# An antibody Fv against a biotin carboxyl carrier protein

The target was the biotin carboxyl carrier protein subunit of acetyl-CoA carboxylase from Candidatus Verstraetearchaeota.

Target sequence: MLSPITTVRSTTTATPVSTPTGVSGIPGSTTEVGGVIKAAMPGTVMSIKVKVGDVVKEGDVVLTLETMKMENPIKANKGGKIKEIKVQPGKFVNVGDPLIVIE

Starting Fv, numbered sequentially along each chain: VH: EVQLVESGGGLVKPGGSLKLSCTASGFTFSSAFMSWVRQTPEKRLEWVAFIIPNGSQIYYPDTVKGRFTISRDNAENTLYLQMSSLKSEDTAIYYCARNHRVPFDYWGLGTTLTVSS VL: DIQMTQSPSSLSASLGGRVTITCKASQDISKDVAWYQHKPGKGPRLLIHYASKLQPGIPSRFSGSGSGRDYSFSISNLEPEDVATYYCLQDYNNYSFGAGTKLELK

In silico complex, binder last:
Amino acid sequence: MLSPITTVRSTTTATPVSTPTGVSGIPGSTTEVGGVIKAAMPGTVMSIKVKVGDVVKEGDVVLTLETMKMENPIKANKGGKIKEIKVQPGKFVNVGDPLIVIE
Amino acid sequence: EVQLVESGGGLVKPGGSLKLSCTASGFTFSSAFMSWVRQTPEKRLEWVAFIIPNGSQIYYPDTVKGRFTISRDNAENTLYLQMSSLKSEDTAIYYCARNHRVPFDYWGLGTTLTVSS
Amino acid sequence: DIQMTQSPSSLSASLGGRVTITCKASQDISKDVAWYQHKPGKGPRLLIHYASKLQPGIPSRFSGSGSGRDYSFSISNLEPEDVATYYCLQDYNNYSFGAGTKLELK
Repeated sequence: MLSPITTVRSTTTATPVSTPTGVSGIPGSTTEVGGVIKAAMPGTVMSIKVKVGDVVKEGDVVLTLETMKMENPIKANKGGKIKEIKVQPGKFVNVGDPLIVIE
Repeated sequence: EVQLVESGGGLVKPGGSLKLSCTASGFTFSSAFMSWVRQTPEKRLEWVAFIIPNGSQIYYPDTVKGRFTISRDNAENTLYLQMSSLKSEDTAIYYCARNHRVPFDYWGLGTTLTVSS
Repeated sequence: DIQMTQSPSSLSASLGGRVTITCKASQDISKDVAWYQHKPGKGPRLLIHYASKLQPGIPSRFSGSGSGRDYSFSISNLEPEDVATYYCLQDYNNYSFGAGTKLELK
């Protein structure tokens, strides 16, 4: 069975460098261990929506990050219990900085 | 030039209340994270309150939780600290401070609260 | 609550000398340490954040280092204007200050 091919001629295959992405728990690292939410863009932490010990579902907003004067929700990348919050409001973060650990 | 000017300090008896103000200029106040920090007579520095730019998230240490309320009026570029059920250990110089990207990067000169019989 | 144990409580040193102040955190704080200078009648002044990042306008004779729980702050080529009380701060979880170090010149 053949599916239609769309989109593009991409020549890149194995990029060794982790590429930051801005959404949905896509990791900025090569690790397969889920549950570490990392910053996909530079920004300032606006608010924390959870505390250590809270149980969350994938997609729950866990914090908000100000980028380019816009407040962007950062969502849990899996369901589980909040193990650690590595940032607090007012803190500046760079791409790849760990924000929250879910176990 | 960033300026933070605190006011409203004074002498209060235990159990009393007092409201401090801090007027800000030289930066976009409505975009700033703001705090109150106090210095005790023993020269210790203690954080006492934190508020995010839109006011929807507020944090206190346990020592003042339930007795102190931080608030802001972004239209007036003013930060407030409402203090109640005051104790002698609340005697301190109270500083208004900004938390933007780095901790407490600008401070005012402080206003003094004395809680004494 | 994260405790910051600052040492020493006071220092006396000569002009042109070097001093080092330490802070030990009660847990790993991932370099979330700032250092402040405080002179009477003024608000504290931020010198260093994130353990080693010097603030704009602060002379390079001020420096910081450390990781994990153990952090150091140094002043080289001491000048008269360095007479002050110095504080460390953790900003890993909420905010807590060390007890301060009073620096005097001999």

All structures and binding effects here were computed, not measured.

## The light-chain loops

The VL D32M mutation altered a CDR-L1 aspartate that formed a salt bridge with target K91. This variant's affinity was estimated to be lower than that of the starting design, which remained the current lead. No reliable binding pose emerged, but losing the negative charge opposite the lysine was a likely cause.

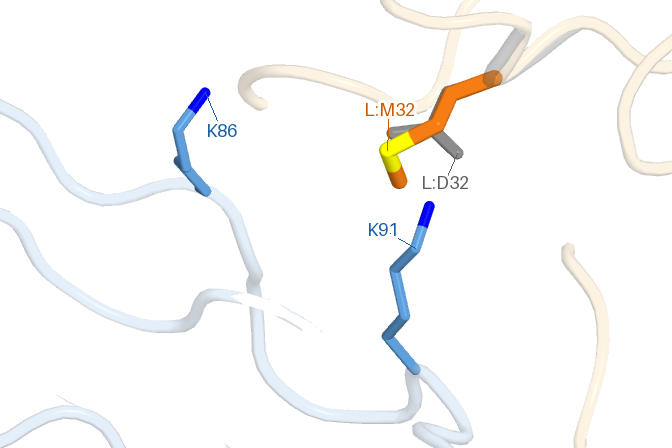
VL D32M near target K86 and K91, with the old side chain gray, the new one orange and target residues blue. Here and below, any dashes link polar atoms that lie close in one sampled model; some don't hold up in repeat predictions, and the text doesn't count them.

VL N94L changed a CDR-L3 residue whose backbone hydrogen-bonded to target Q88. The predicted outcome for binding was a gain, and the variant became the current lead. The backbone bond survived, the pose shifted, and VH R101 gained a hydrogen bond to target T44. Leucine may have helped indirectly, by changing how the Fv sat on the target.

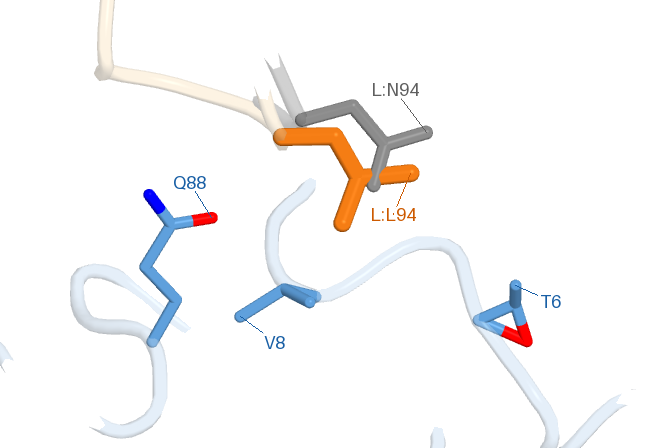
VL N94L near target T6, V8 and Q88.

## The surface around target P89 and Q88

In CDR-H1, VH F33N replaced a ring that lay against target T44, M46, P89 and G90. The modelled result was a steep decline in binding. The variant could not be placed with confidence. A small, polar amide was probably a poor substitute for a broad nonpolar surface.

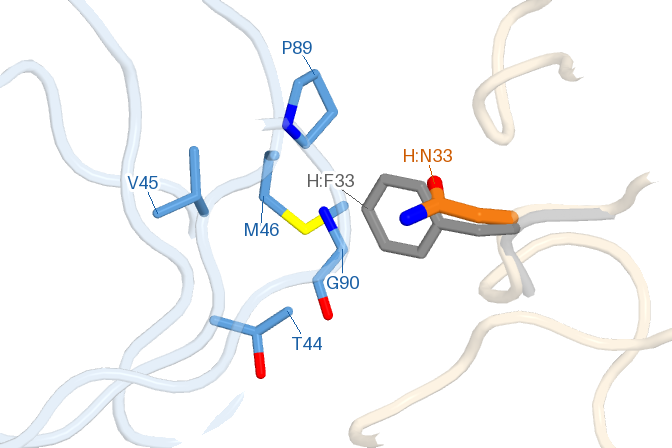
VH F33N near target T44, V45, M46, P89 and G90.

VL L94A trimmed the leucine whose backbone bonded to target Q88. With this mutation, the interaction was predicted to be severely undermined, and no dependable pose was found. Alanine can make the same backbone bond, so the side chain's bulk apparently mattered too.

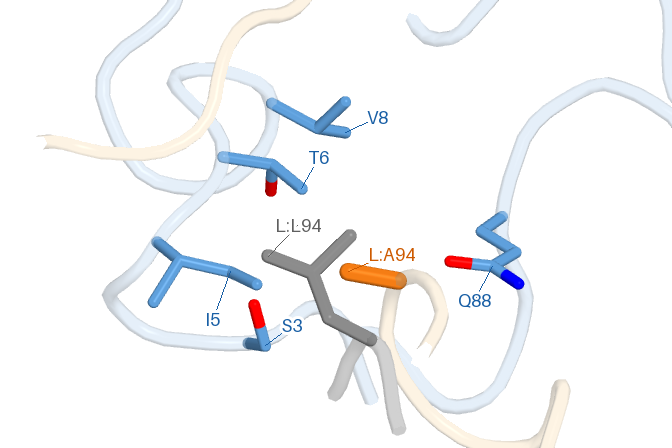
VL L94A near target S3, I5, T6, V8 and Q88.

VH F33Y added a hydroxyl to the ring covering target T44, M46, P89 and G90. Affinity was estimated to be lower than the current lead's. Tyrosine kept those contacts and hydrogen-bonded to the backbone of target V45, but the pose moved. VH P53 left target M46, VH R101 lost its bond to target T44, and the VL D91 backbone lost its bond to target K91. Accommodating the hydroxyl seemed to cost more than its new bond repaid.

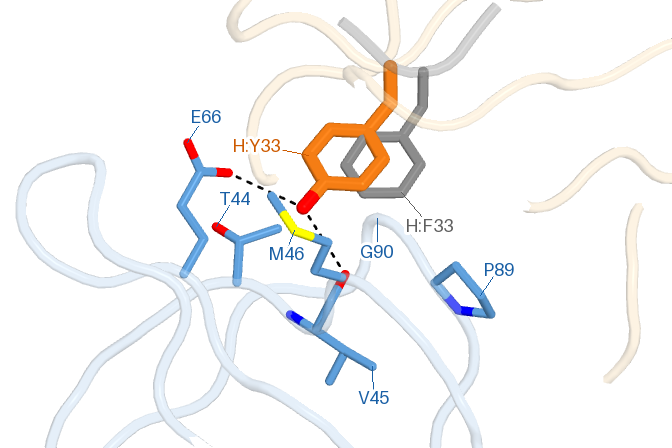
VH F33Y near target T44, V45, M46, E66, P89 and G90.

VH F50I removed a CDR-H2 ring that rested on target P89. Against the current lead, the computed outcome was a large loss of binding, with no trustworthy pose. Aromatic faces pack well against proline, and branched isoleucine probably could not reproduce that fit despite being hydrophobic.

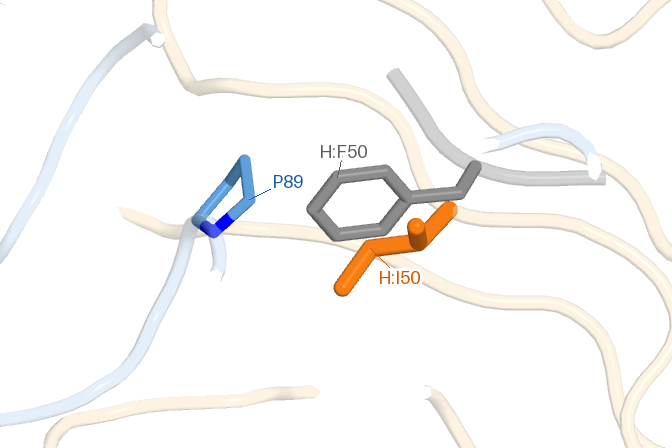
VH F50I near target P89.

The next mutation, VL Y95G, deleted a CDR-L3 side chain that only grazed target Q88 and P89. Predicted binding fell sharply, and the pose was left uncertain. Such light contact did not explain the loss. The tyrosine may have supported neighbouring residues, or glycine may have made the loop too flexible.

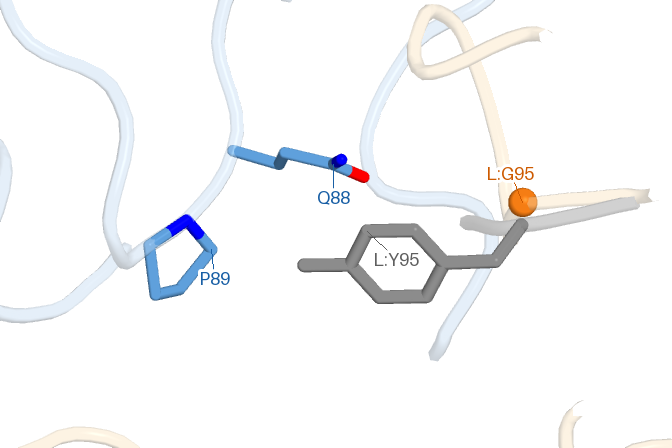
VL Y95G near target Q88 and P89.

## The light-chain edge and the CDR-H1 contact

VL S30D introduced a negative charge at a CDR-L1 position with no persistent target contact. The mutation was predicted to reinforce the interaction, and this variant became the current lead. The aspartate made no lasting contact either, while VL D91 lost both a salt bridge and a backbone hydrogen bond to target K91. The contacts therefore did not account for the gain.

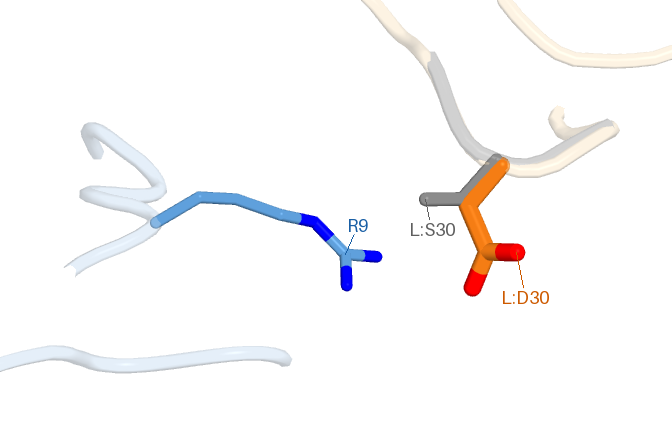
VL S30D near target R9.

VH F33V put a small hydrophobic residue in place of the ring spanning target T44, M46, P89 and G90. The variant's estimated affinity was far below that of the current lead. Valine reached only target P89 and G90. In the shifted pose, VH I52 gained contact with target S47, but VH R101 lost its hydrogen bonds to target T44 and G90. Together with the asparagine and tyrosine results, this suggested that the site needed a large ring without a polar tip.

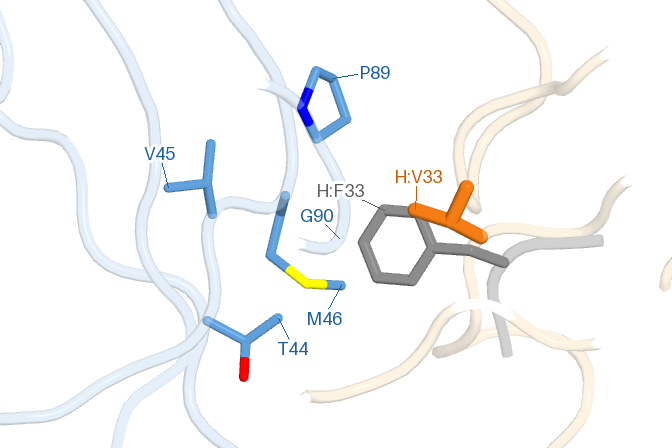
VH F33V near target T44, V45, M46, P89 and G90.

VL L94N restored the original asparagine at the position bonded to target Q88, now alongside VL D30. The predicted binding outcome was a loss. Asparagine kept the Q88 bond and added packing and a backbone-to-backbone bond with target M1. However, the pose shifted, separating VH I52 from target P89 and VH R101 from target T44. Contact with a potentially mobile chain end apparently did not compensate.

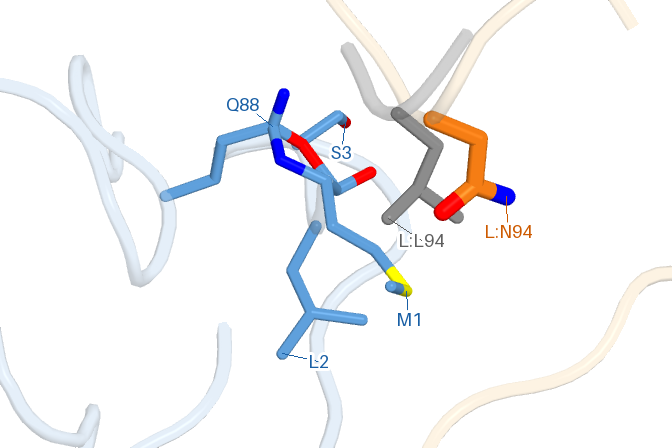
VL L94N near target M1, L2, S3 and Q88.

VL D32L exchanged the salt-bridge partner of target K91 for a nonpolar residue of similar size. The result was a decline in modelled binding. Leucine merely brushed the lysine, and the altered pose lacked the bond from VH R101 to target T44. As with methionine, the missing charge was the simplest explanation.

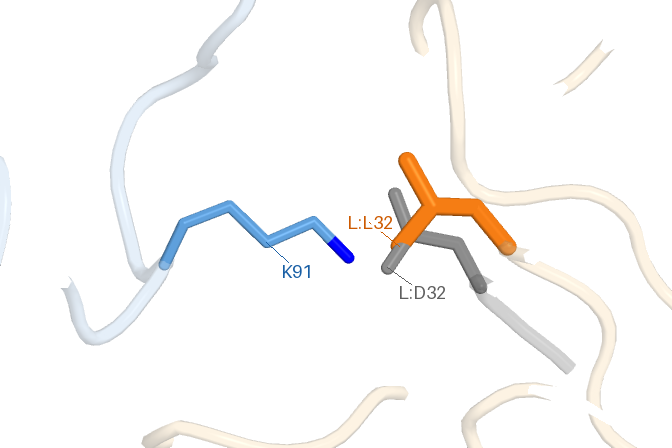
VL D32L near target K91.

VL L94V shortened the side chain at the backbone contact with target Q88. This mutation was predicted to weaken the interaction. The hydrogen bond persisted, although the pose changed. Valine fared less badly than alanine, consistent with a preference for larger nonpolar residues.

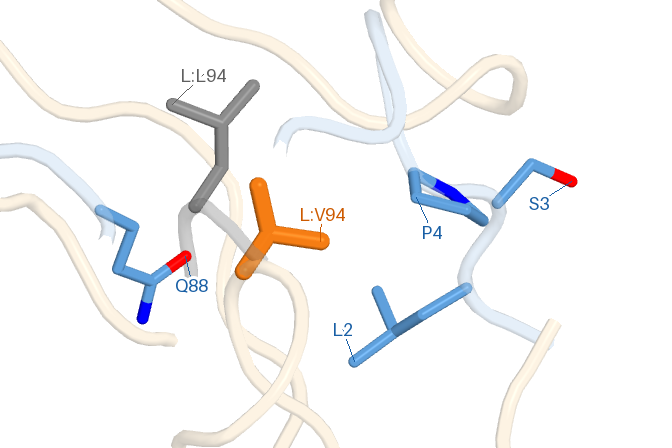
VL L94V near target L2, S3, P4 and Q88.

## The CDR3 loops and CDR-H2

VH N99Q lengthened a CDR-H3 side chain that only just reached target G90. Its affinity was estimated to exceed the current lead's, so this variant became the lead. Glutamine hydrogen-bonded to the backbone of target G90, while the pose shifted and VH R101 gave up its bonds to target T44 and G90. The extra methylene probably brought the amide within bonding distance. The result also suggested that those VH R101 bonds were dispensable.

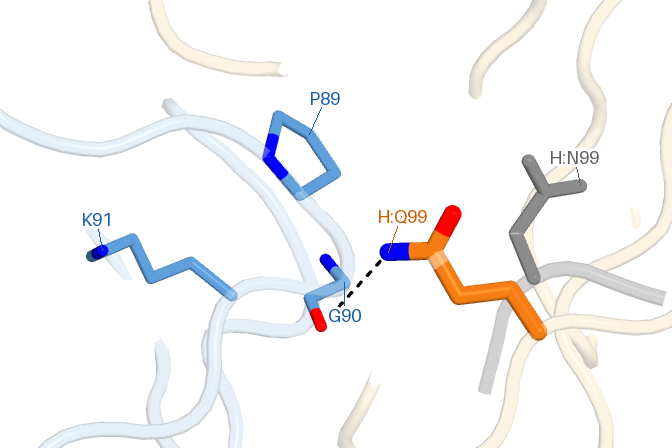
VH N99Q near target P89, G90 and K91.

VL L94M placed a more flexible side chain where leucine's backbone bonded to target Q88. For predicted binding, the outcome was essentially a tie, and leucine was retained. The pose shifted, and methionine both kept the bond and packed against Q88. It appeared to supply comparable nonpolar bulk, with no clear benefit from the extra contact.

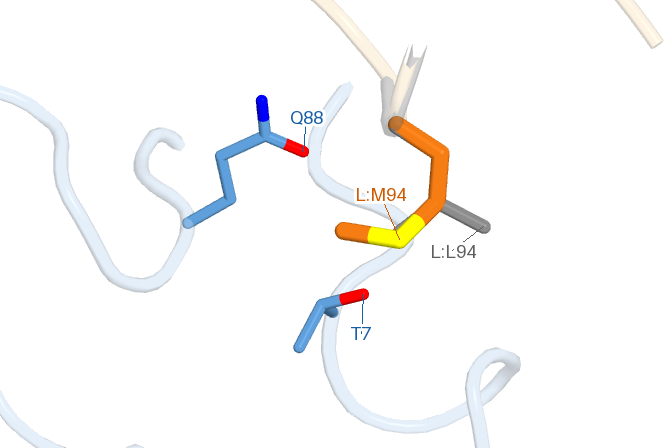
VL L94M near target T7 and Q88.

VH I52V removed a methyl group from a CDR-H2 residue touching target P89. Computed binding showed little change, and isoleucine stayed. In an adjusted pose, valine contacted target M46 instead. VH F33 lost contact with target P89, and VH Q57 lost a hydrogen bond to the backbone of target I48. The new packing may have offset these losses.

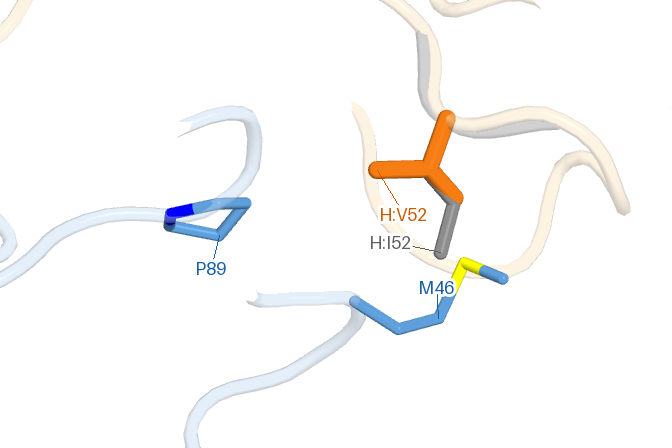
VH I52V near target M46 and P89.

VL L94F introduced a ring at the position whose backbone bonded to target Q88. The strength of the interaction was predicted to be largely undisturbed, and the current lead was kept. The bond again survived a change of pose. Sufficient hydrophobic bulk seemed more important here than exact shape.

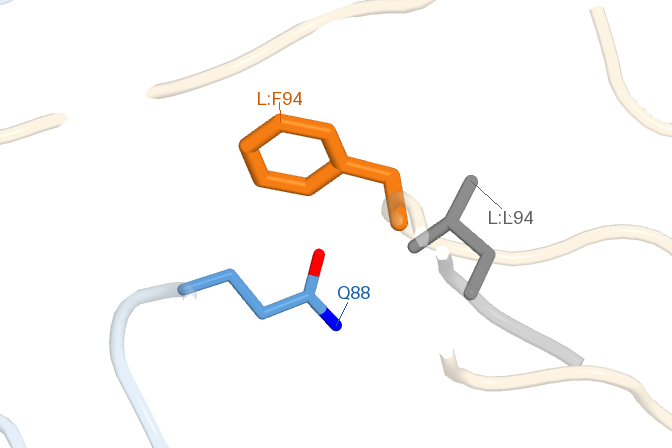
VL L94F near target Q88.

VH I52W greatly enlarged the side chain lying against target P89. This variant's affinity was estimated to be much lower than the current lead's. Tryptophan touched both target M46 and P89, but VH Y59 lost contact with P89, and VH Q57 lost its packing on target S47 and its bond to target I48. Since valine had been tolerated, the likely problem was that the large indole crowded its neighbours off the target.

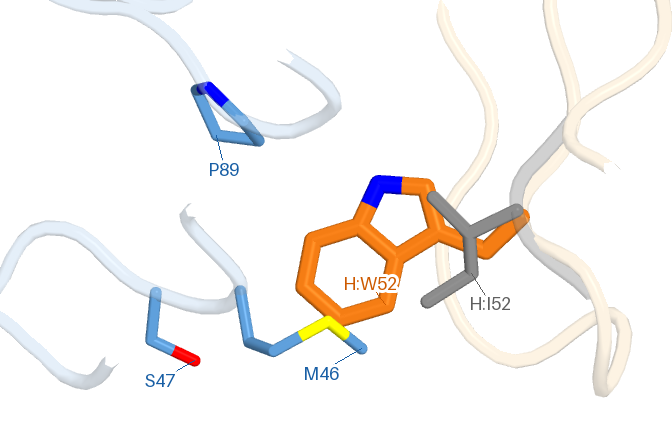
VH I52W near target M46, S47 and P89.

VH Q57E put a charge on a CDR-H2 residue that lay against target S47 and hydrogen-bonded to the backbone of target I48. Predicted binding came out about even, so glutamine was retained. Glutamate kept the S47 contact but not the hydrogen bond, and VH F33 lost contact with target P89. The I48 bond apparently contributed little on balance.

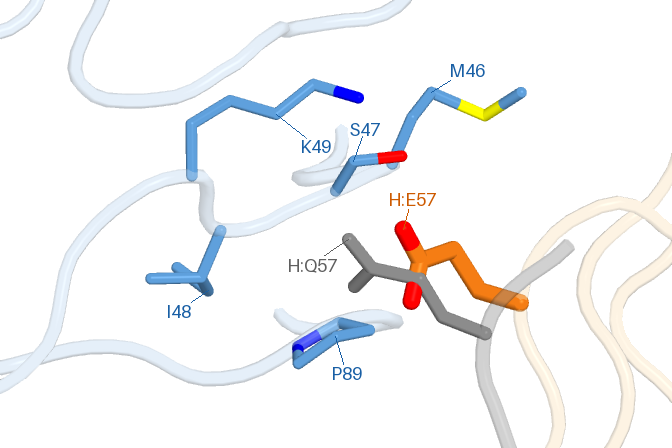
VH Q57E near target M46, S47, I48, K49 and P89.

## What the target wanted from a binder

The best design carried VL N94L, VL S30D and VH N99Q. It was predicted to bind far better than the starting Fv, although confidence in its modelled interface was only moderate.

Final Fv: VH: EVQLVESGGGLVKPGGSLKLSCTASGFTFSSAFMSWVRQTPEKRLEWVAFIIPNGSQIYYPDTVKGRFTISRDNAENTLYLQMSSLKSEDTAIYYCARQHRVPFDYWGLGTTLTVSS VL: DIQMTQSPSSLSASLGGRVTITCKASQDIDKDVAWYQHKPGKGPRLLIHYASKLQPGIPSRFSGSGSGRDYSFSISNLEPEDVATYYCLQDYNLYSFGAGTKLELK

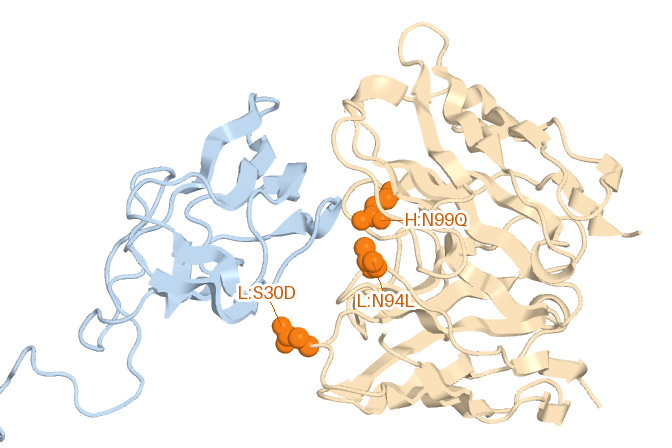
The final complex, with the target pale blue, the binder pale orange and side chains that differ from the start as orange spheres.

The predictions favored aromatic packing around target P89, with phenylalanine at VH 50 and at VH 33, which also covered target T44, M46 and G90. A modest aliphatic residue suited VH 52. Among the polar contacts, they favored aspartate at VL 32 opposite target K91 and glutamine at VH 99 reaching the backbone of target G90, while VH 57 accepted glutamine or glutamate.

Beside target Q88, they favored leucine, methionine or phenylalanine at VL 94. Tyrosine at VL 95 and aspartate at VL 30 were also preferred, despite making little or no direct contact.

The changes to avoid, according to the predictions, were removing the rings at VH 33, VH 50 or VL 95, adding a hydroxyl at VH 33, overfilling VH 52, making VL 32 nonpolar, and placing a small or polar residue at VL 94.